# Mutating a minibinder against a Saccharibacillus helix-turn-helix protein

The target is a helix-turn-helix conjugative transposon-like domain-containing protein from Saccharibacillus, possibly just one domain of it.

Target sequence: METQIAGASAPNVEFLKLLERSRAGDRSALMRVVELLEPDIAELSRGMQMERSDAMQTLRTELIGLVLRRPAEI

Starting binder, a 92-residue minibinder: MSLAERIAREAREAIRLLIRFVRRIRRYFPPRPRRRGGEETEEERRRRRRWRKILYRQARSIARTYVGKAGEEELREEEEEEEEEEEEEEEA

All structures and binding effects here are computed predictions, not laboratory observations.

## 1. R27K, L55V, R64Y

The starting binder is our first baseline. Its R27, in helix 1, has no steady contact with the target. In helix 2, L55 grazes target L44 and R64 rests on target A8.

Against the target, this variant is predicted to perform on par with the baseline, so it is not kept. K27 forms a salt bridge with target E62, V55 packs against L44, and Y64 shifts to S9. New contacts do not necessarily add up to a gain.

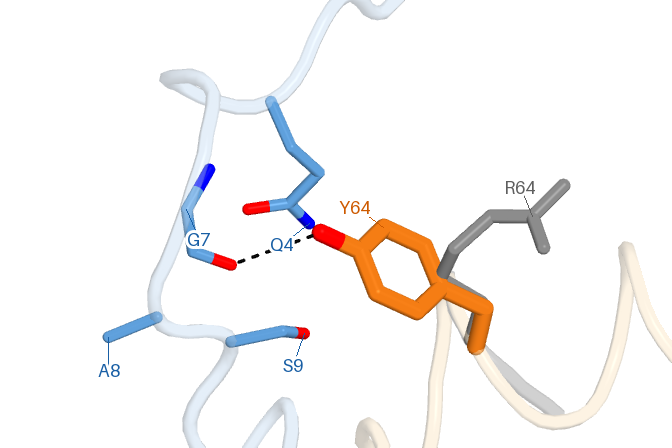
R64Y beside target Q4, G7, A8 and S9, with the old side chain gray, the new one orange and target residues blue. In every panel, a dashed line is a polar contact in that particular model; the text follows the consensus of the predictions, so the two can differ.

## 2. R6V, Y28R, Y66A

Binder R6 makes no steady contact. Y28, in helix 1, lies against target M48, T58 and E62 and hydrogen-bonds to E62. Y66, in helix 2, packs against target N12, F15 and L37 and hydrogen-bonds to the backbones of N12 and L36.

With these mutations in place, the target is predicted to be engaged less well. R28 trades the tyrosine's packing for a salt bridge to E62, A66 retains only F15, and V6 makes no contact. Binder I25 also leaves target L44. Losing the aromatic rings probably costs more than the salt bridge returns.

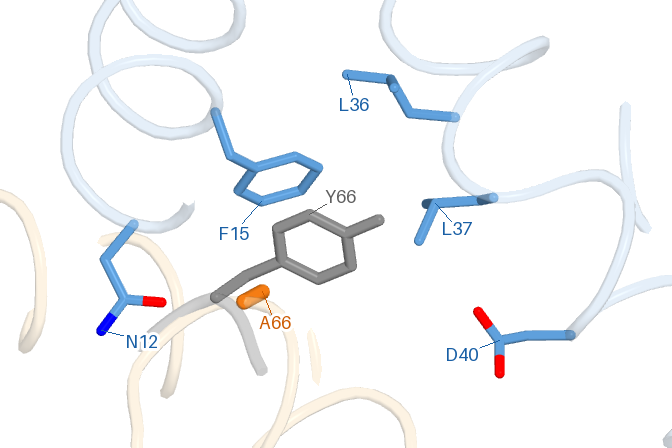
Y66A with target N12, F15, L36, L37 and D40.

## 3. F21H, I62L, K69V

Binder F21, in helix 1, sits among target L59, E62, L63 and L66. I62, in helix 2, rests on target D40, and K69, in helix 3, on target S9.

Together, these mutations greatly weaken predicted binding. The variant cannot be placed on the target reliably, so there are no new contacts to read. A polar histidine in a leucine-rich patch is a plausible culprit, but the other mutations may contribute.

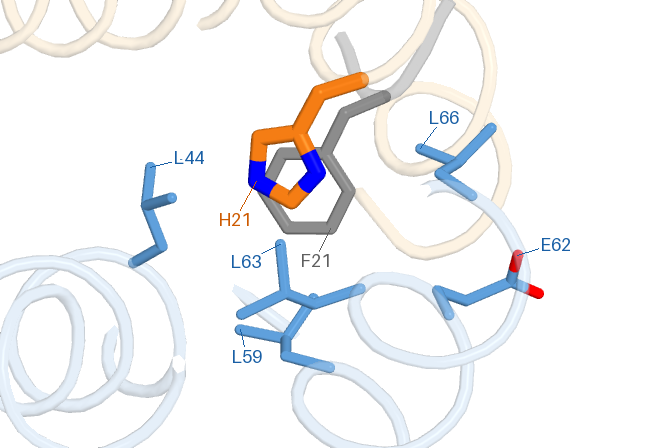
F21H with target L44, L59, E62, L63 and L66.

## 4. E10L, Y28S, V67D

Binder E10, in helix 1, packs against target L16 and E20 and pairs with R23, though its charge lies close to the like charge of E20. Y28 covers target M48, T58 and E62, while binder V67 skims target A10 and P11.

It would seem that this combination leaves predicted affinity far lower. Again, no trustworthy binding arrangement emerges. Serine cannot fill the space of a tyrosine, and aspartate brings charge near nonpolar residues. Either could hurt, but the effects cannot be separated.

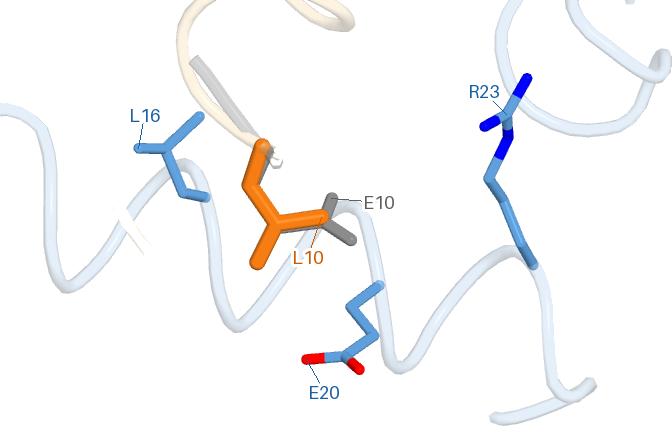
E10L with target L16, E20 and R23.

## 5. E10L, R16I, F29M

Binder E10 again starts out against target L16, near both E20 and R23. R16 has no steady contact, and F29, in the loop after helix 1, packs against target G47 and M48.

The computed verdict is stabilizing for binding, and this variant becomes the baseline. L10 keeps the packing on L16 and E20, giving up the salt bridge but also the repulsion. I16 makes no steady contact, and M29 only brushes target Q49. Relieving the charge conflict is an appealing explanation, though unproven. The result also suggests that E10L alone does not account for variant 4.

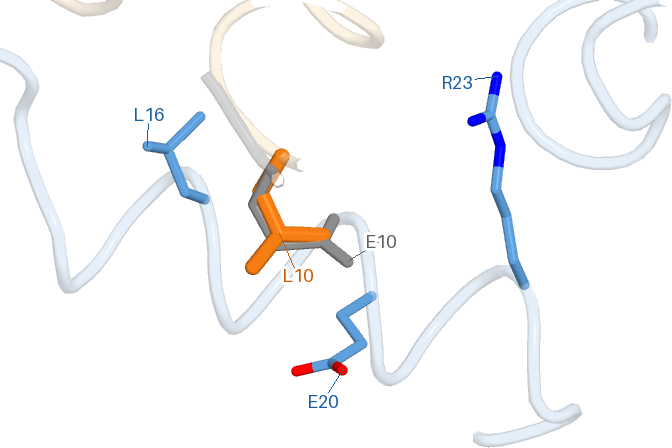
E10L shown against target L16, E20 and R23.

## 6. L10A, L17M, Y28A

All these positions are in helix 1. Binder L10 touches target L16 and E20, and L17 touches target L66 and V67. Y28 packs against target M48, M50 and T58 and hydrogen-bonds to E62.

This variant is predicted to perform worse than the baseline. A10 keeps only L16, and A28 hardly reaches M48. M17 retains the leucine's partners and adds target L19, while binder R20 ends up near the like-charged target R69. The surface lost to the alanines is the likeliest cost.

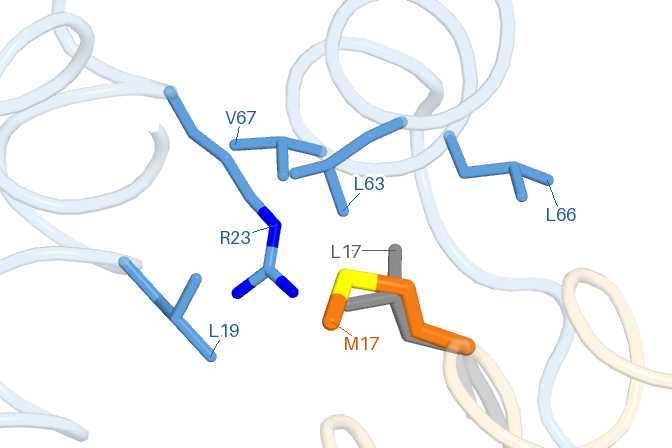
L17M with target L19, R23, L63, L66 and V67.

## 7. R6N, T65Q, V67W

In this baseline, binder R6 forms a salt bridge with target E20. In helix 2, T65 lightly touches target N12, and V67 skims A10 and P11.

With these changes, modelled engagement of the target is far worse. N6 loses the salt bridge, Q65 only grazes G7 and N12, and W67 packs against F15. Binder I7 comes off target P11, and binder R20 again nears target R69. The bulky tryptophan may disturb this end of the interface, and the lost charge pair may add to the damage.

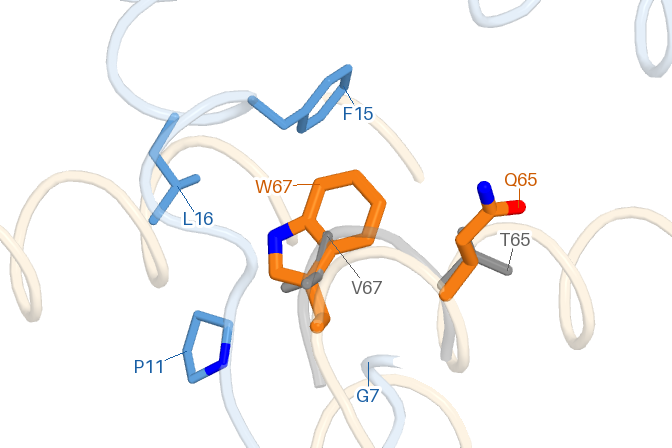
V67W and T65Q with target G7, P11, F15 and L16.

## 8. P30L, Q58Y, K69I

Binder P30, in the loop, rests on target Q49. Q58, in helix 2, hydrogen-bonds to target D40 and packs against E43 and L44. K69 touches target S9 and shares a backbone hydrogen bond with it.

These mutations leave predicted binding about as it is, and the baseline stays. L30 loses contact, Y58 covers D40, E43 and L44 without the hydrogen bond, and the backbone bond from I69 moves to A8. Binder M29 and L55 gain packing on target L44, while I25 loses it and both F21 and I25 leave target L59. Gains and losses appear to cancel.

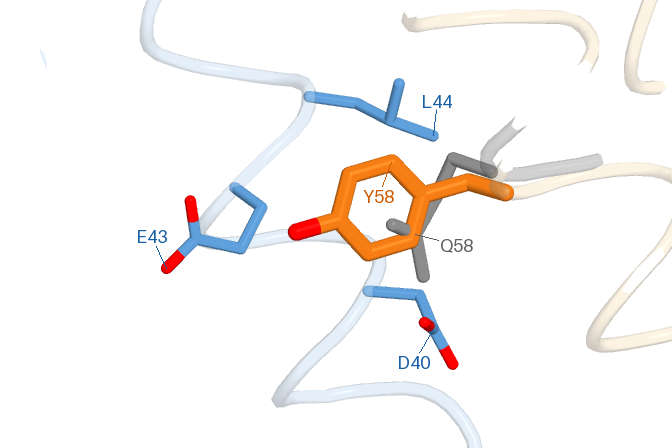
Q58Y with target D40, E43 and L44.

## 9. F21M, Q58A, R64K

Binder F21 fills the patch formed by target L59, E62, L63 and L66. Q58 spans target D40, E43 and L44, and R64 just reaches A8.

Computed affinity comes out far lower. M21 holds only L63 and L66, A58 only L44, and K64 remains marginal. Binder R20 and R24 also lose their packing on target L66. Methionine is hydrophobic, but it probably cannot replace the broad phenylalanine ring, and shortening position 58 may compound the loss.

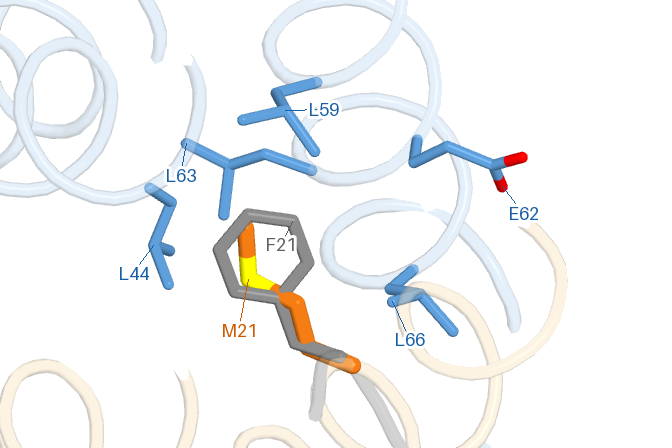
F21M with target L44, L59, E62, L63 and L66.

## 10. R9A, L17E, Y28F

Binder R9 brushes target E20, and L17 packs against target L66 and V67. Y28 lies on target M48, M50 and T58 and hydrogen-bonds to E62.

The predicted verdict is destabilizing for binding. A9 makes no contact, and E17 abandons the hydrophobic patch for a salt bridge with target R23. F28 packs against M48, T58 and E62 but has no hydroxyl for the hydrogen bond. Binder F21 also leaves target L59. Both the charge at 17 and the missing hydroxyl are reasonable suspects.

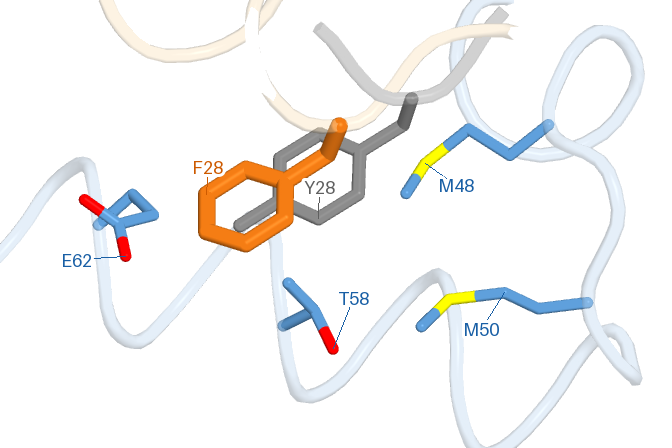
Y28F with target M48, M50, T58 and E62.

## 11. W51N, I54F

Both positions are in the binder's helix 2. W51 rests on target G47, while I54 has no steady contact.

Against the target, this variant is predicted to outperform the baseline, and it takes over that role. N51 makes no steady contact, and F54 reaches target L44. Meanwhile, binder Q58 loses its hydrogen bond to D40 and its packing on E43, and R24 stops packing on target E62. The contacts do not readily explain the gain. The new ring may help, or removing the tryptophan may let the helix settle better.

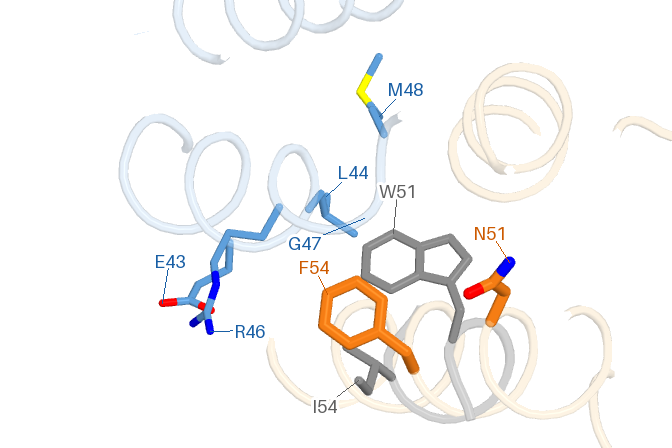
W51N and I54F with target E43, L44, R46, G47 and M48.

## 12. R47E, Y66F

Binder R47, in helix 2, has no steady contact. Y66 packs against target N12, F15 and L37 and hydrogen-bonds to the backbones of N12 and L36.

With this pair in place, the target is engaged about as well in the prediction, so the baseline stands. E47 also makes no contact. F66 keeps the backbone bond to N12 and packs against F15, L36 and L37. The ring seems to matter more here than its hydroxyl.

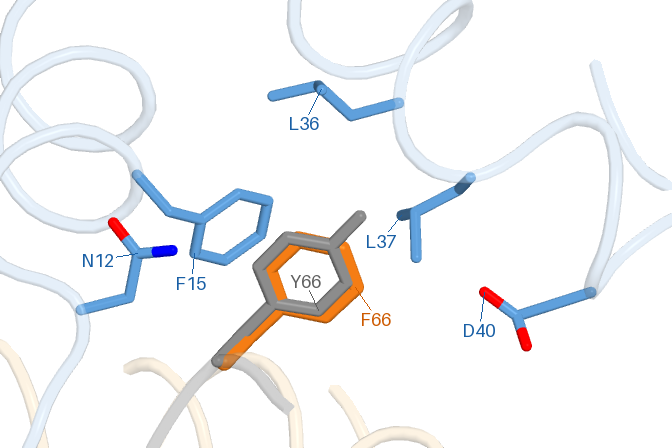
Y66F with target N12, F15, L36, L37 and D40.

## 13. A11T, F54L, Y66F

Binder A11, in helix 1, grazes target L16, and F54 packs against L44. Y66 holds its site by target N12, F15, L36 and L37.

These mutations leave modelled binding essentially unchanged and are not kept. T11 brushes P11 and L16, L54 loses contact, and F66 behaves as in variant 12. Binder Q58 regains D40 and E43, and R24 again packs on target E62. In exchange, I7 leaves target P11 and V13, and F21 leaves E62. The ring at 54 therefore looks dispensable.

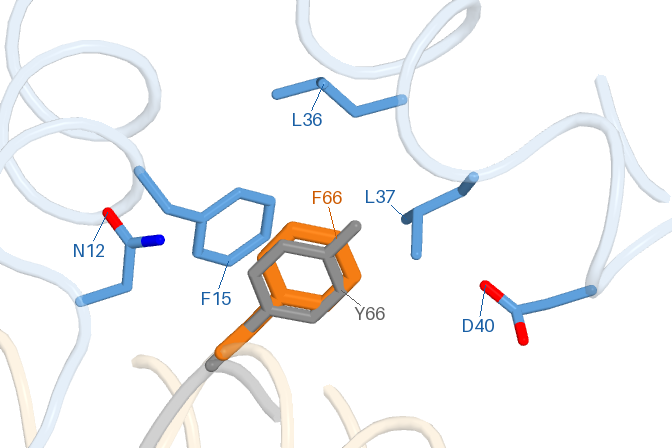
Y66F beside target N12, F15, L36, L37 and D40.

## 14. R24P, Y28R, K69R

Binder R24, in helix 1, forms a salt bridge with target E62 and packs against L66. Y28 touches target M48, M50, T58 and E62, hydrogen-bonding to E62 and, backbone to backbone, to Q49. K69 rests on target S9.

It would seem that these changes leave predicted affinity much lower. P24 hardly touches E62, and R69 only skims S9. R28 pairs with E62 and keeps M48 and T58, but loses M50 and the bond to Q49. Proline lacks the backbone NH that a helix relies on, so it probably distorts helix 1 as well as removing a salt bridge.

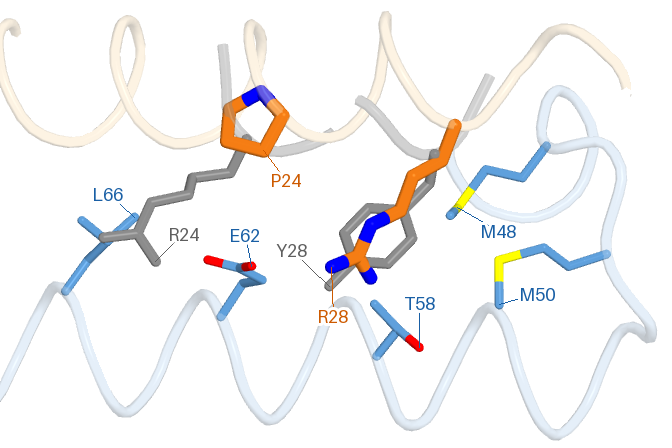
Y28R and R24P with target M48, M50, T58, E62 and L66.

## 15. L17Q, R24Q, P30E

Binder L17 packs against target L66 and V67, R24 pairs with E62 while leaning on L66, and P30 rests on Q49.

The computed verdict is destabilizing. Q17 hydrogen-bonds to the backbones of target L66 and R69 and touches P71. Q24 keeps L66 but loses the salt bridge, and E30 has no steady contact. As in variant 10, polar contacts at 17 appear to be a poor exchange for hydrophobic packing, although the lost charge at 24 could matter as much.

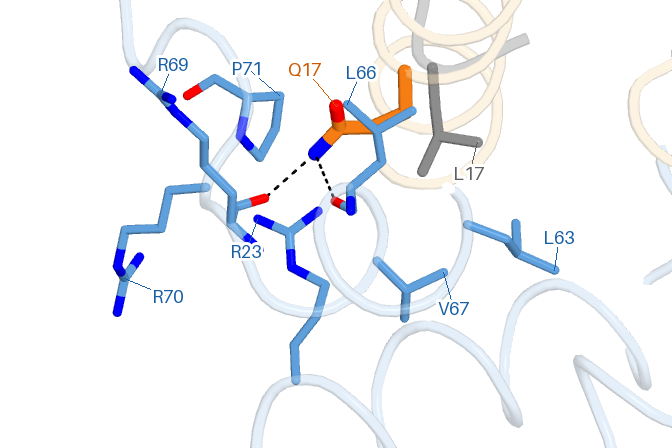
L17Q with target R23, L63, L66, V67, R69, R70 and P71.

## 16. A11T, F54L, T65R

Binder A11 grazes target L16, F54 packs against L44, and T65, in helix 2, barely reaches N12.

This variant is predicted to perform better and becomes the baseline. R65 forms a salt bridge with target D40, while T11 and L54 behave as in variant 13. Binder Q58 recovers D40 and E43, and Y66 loses its hydrogen bond to target L36.

Variant 13 shares A11T and F54L and shows no gain, and its Y66F looks neutral in variant 12. That points to T65R, whose long, positive side chain can reach an aspartate that threonine does not.

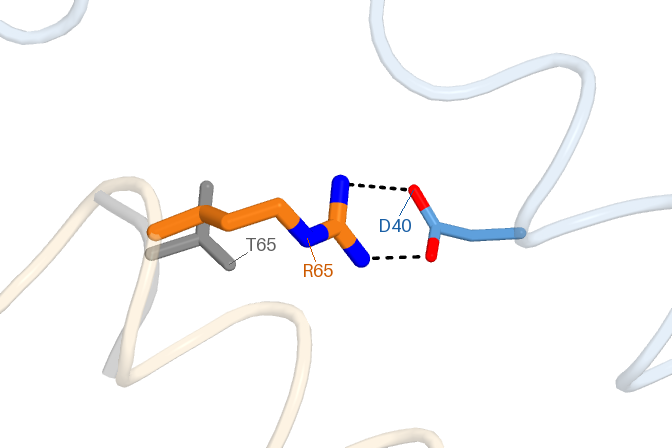
T65R with target D40.

## 17. Q58L, Y66H, K69E

Binder Q58 hydrogen-bonds to target D40 and packs against E43 and L44. Y66 covers target N12, F15 and L37, with a backbone bond to N12. K69 skims S9.

With these mutations, predicted engagement of the target is worse. L58 touches D40 and L44 but cannot make the hydrogen bond. H66 packs against F15 and L36 and gives up N12 and L37, and E69 loses contact. Binder R65 picks up a backbone hydrogen bond to target N12, and binder V67 reaches F15, but F21 leaves L59. The smaller, more polar ring at 66 may fit this site less well.

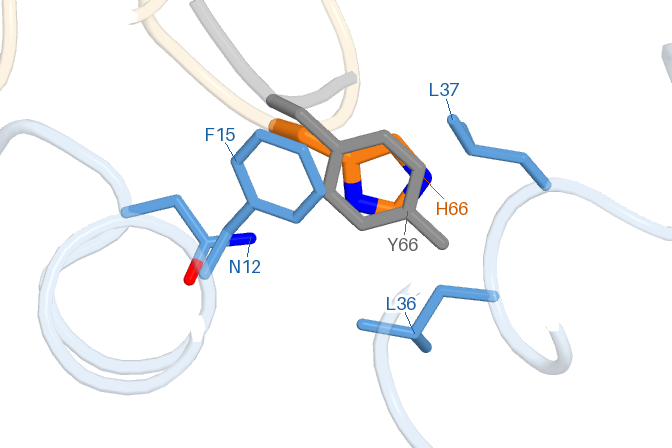
Y66H with target N12, F15, L36 and L37.

## 18. A14Q, Y66F

Binder A14, in helix 1, lightly touches target L16 and L19. Y66 packs against target N12, F15 and L37 and shares a backbone bond with N12.

This pair weakens predicted binding and is not kept. Q14 presses against F15, L16 and L19, and F66 keeps its packing and adds L36, but loses the backbone bond. Binder N51 gains contact with target G47, while F21 leaves L59. Since Y66F seems tolerated on the previous baseline, suspicion falls on A14Q, which puts a larger, polar group into a hydrophobic spot.

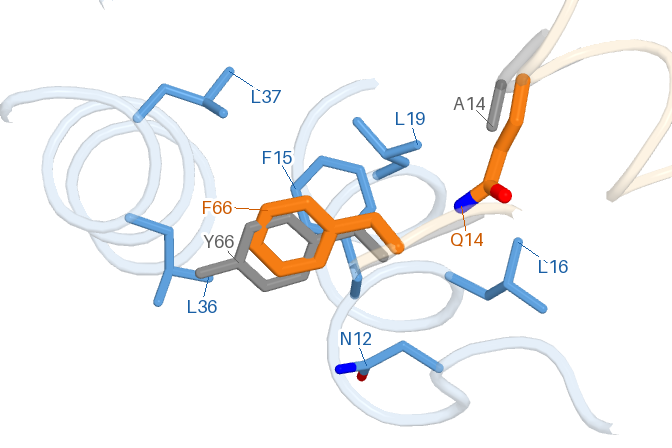
Y66F and A14Q with target N12, F15, L16, L19, L36 and L37.

## The final design

The best design is variant 16, which carries E10L, A11T, R16I, F29M, W51N, I54L and T65R relative to the start. It is predicted to bind far better than the starting binder, and its interface is modelled with confidence.

Final sequence: MSLAERIARLTREAIILLIRFVRRIRRYMPPRPRRRGGEETEEERRRRRRNRKLLYRQARSIARRYVGKAGEEELREEEEEEEEEEEEEEEA

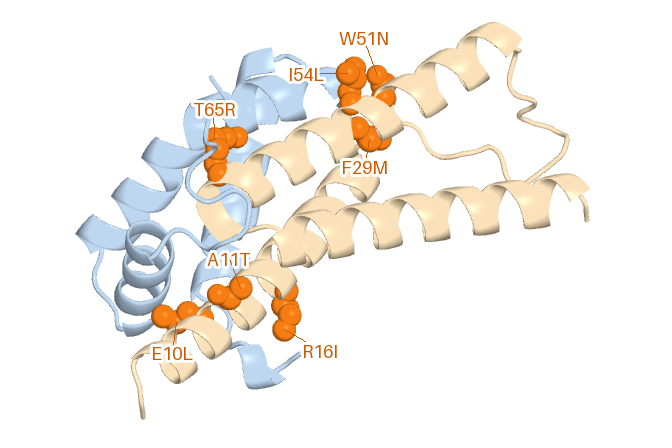
The final complex, with the target pale blue, the binder pale orange and side chains that differ from the start as orange spheres.

## What this target wants

The predictions favor a hydrophobic face on the binder's helix 1. Leucine at 10 lies on target L16 and E20, leucine at 17 on L19, L66 and V67, and phenylalanine at 21 on L59, L63 and L66. I25 extends this face to target L44 and L59. Tyrosine at 28 both covers target M48 and T58 and hydrogen-bonds to E62, and every variant that replaces it fares worse, though always alongside other mutations.

On helix 2, they favor tyrosine, or perhaps phenylalanine, at 66 against target F15 and L37. Position 58 seems to need a side chain long enough to span target D40, E43 and L44, such as glutamine or tyrosine. Around the hydrophobic contacts, arginines meet the target's acids: binder R6 and R9 pair with E20, R24 with E62, and R65 with D40.

The predictions argue against polar residues at binder positions 14, 17 and 21, small ones at 28 and 66, proline at 24, and aspartate or tryptophan at 67. Most of these lessons are inferred from combined mutations, but the recurring one is that a new salt bridge seems to help when it adds to the hydrophobic packing, and not when it replaces it.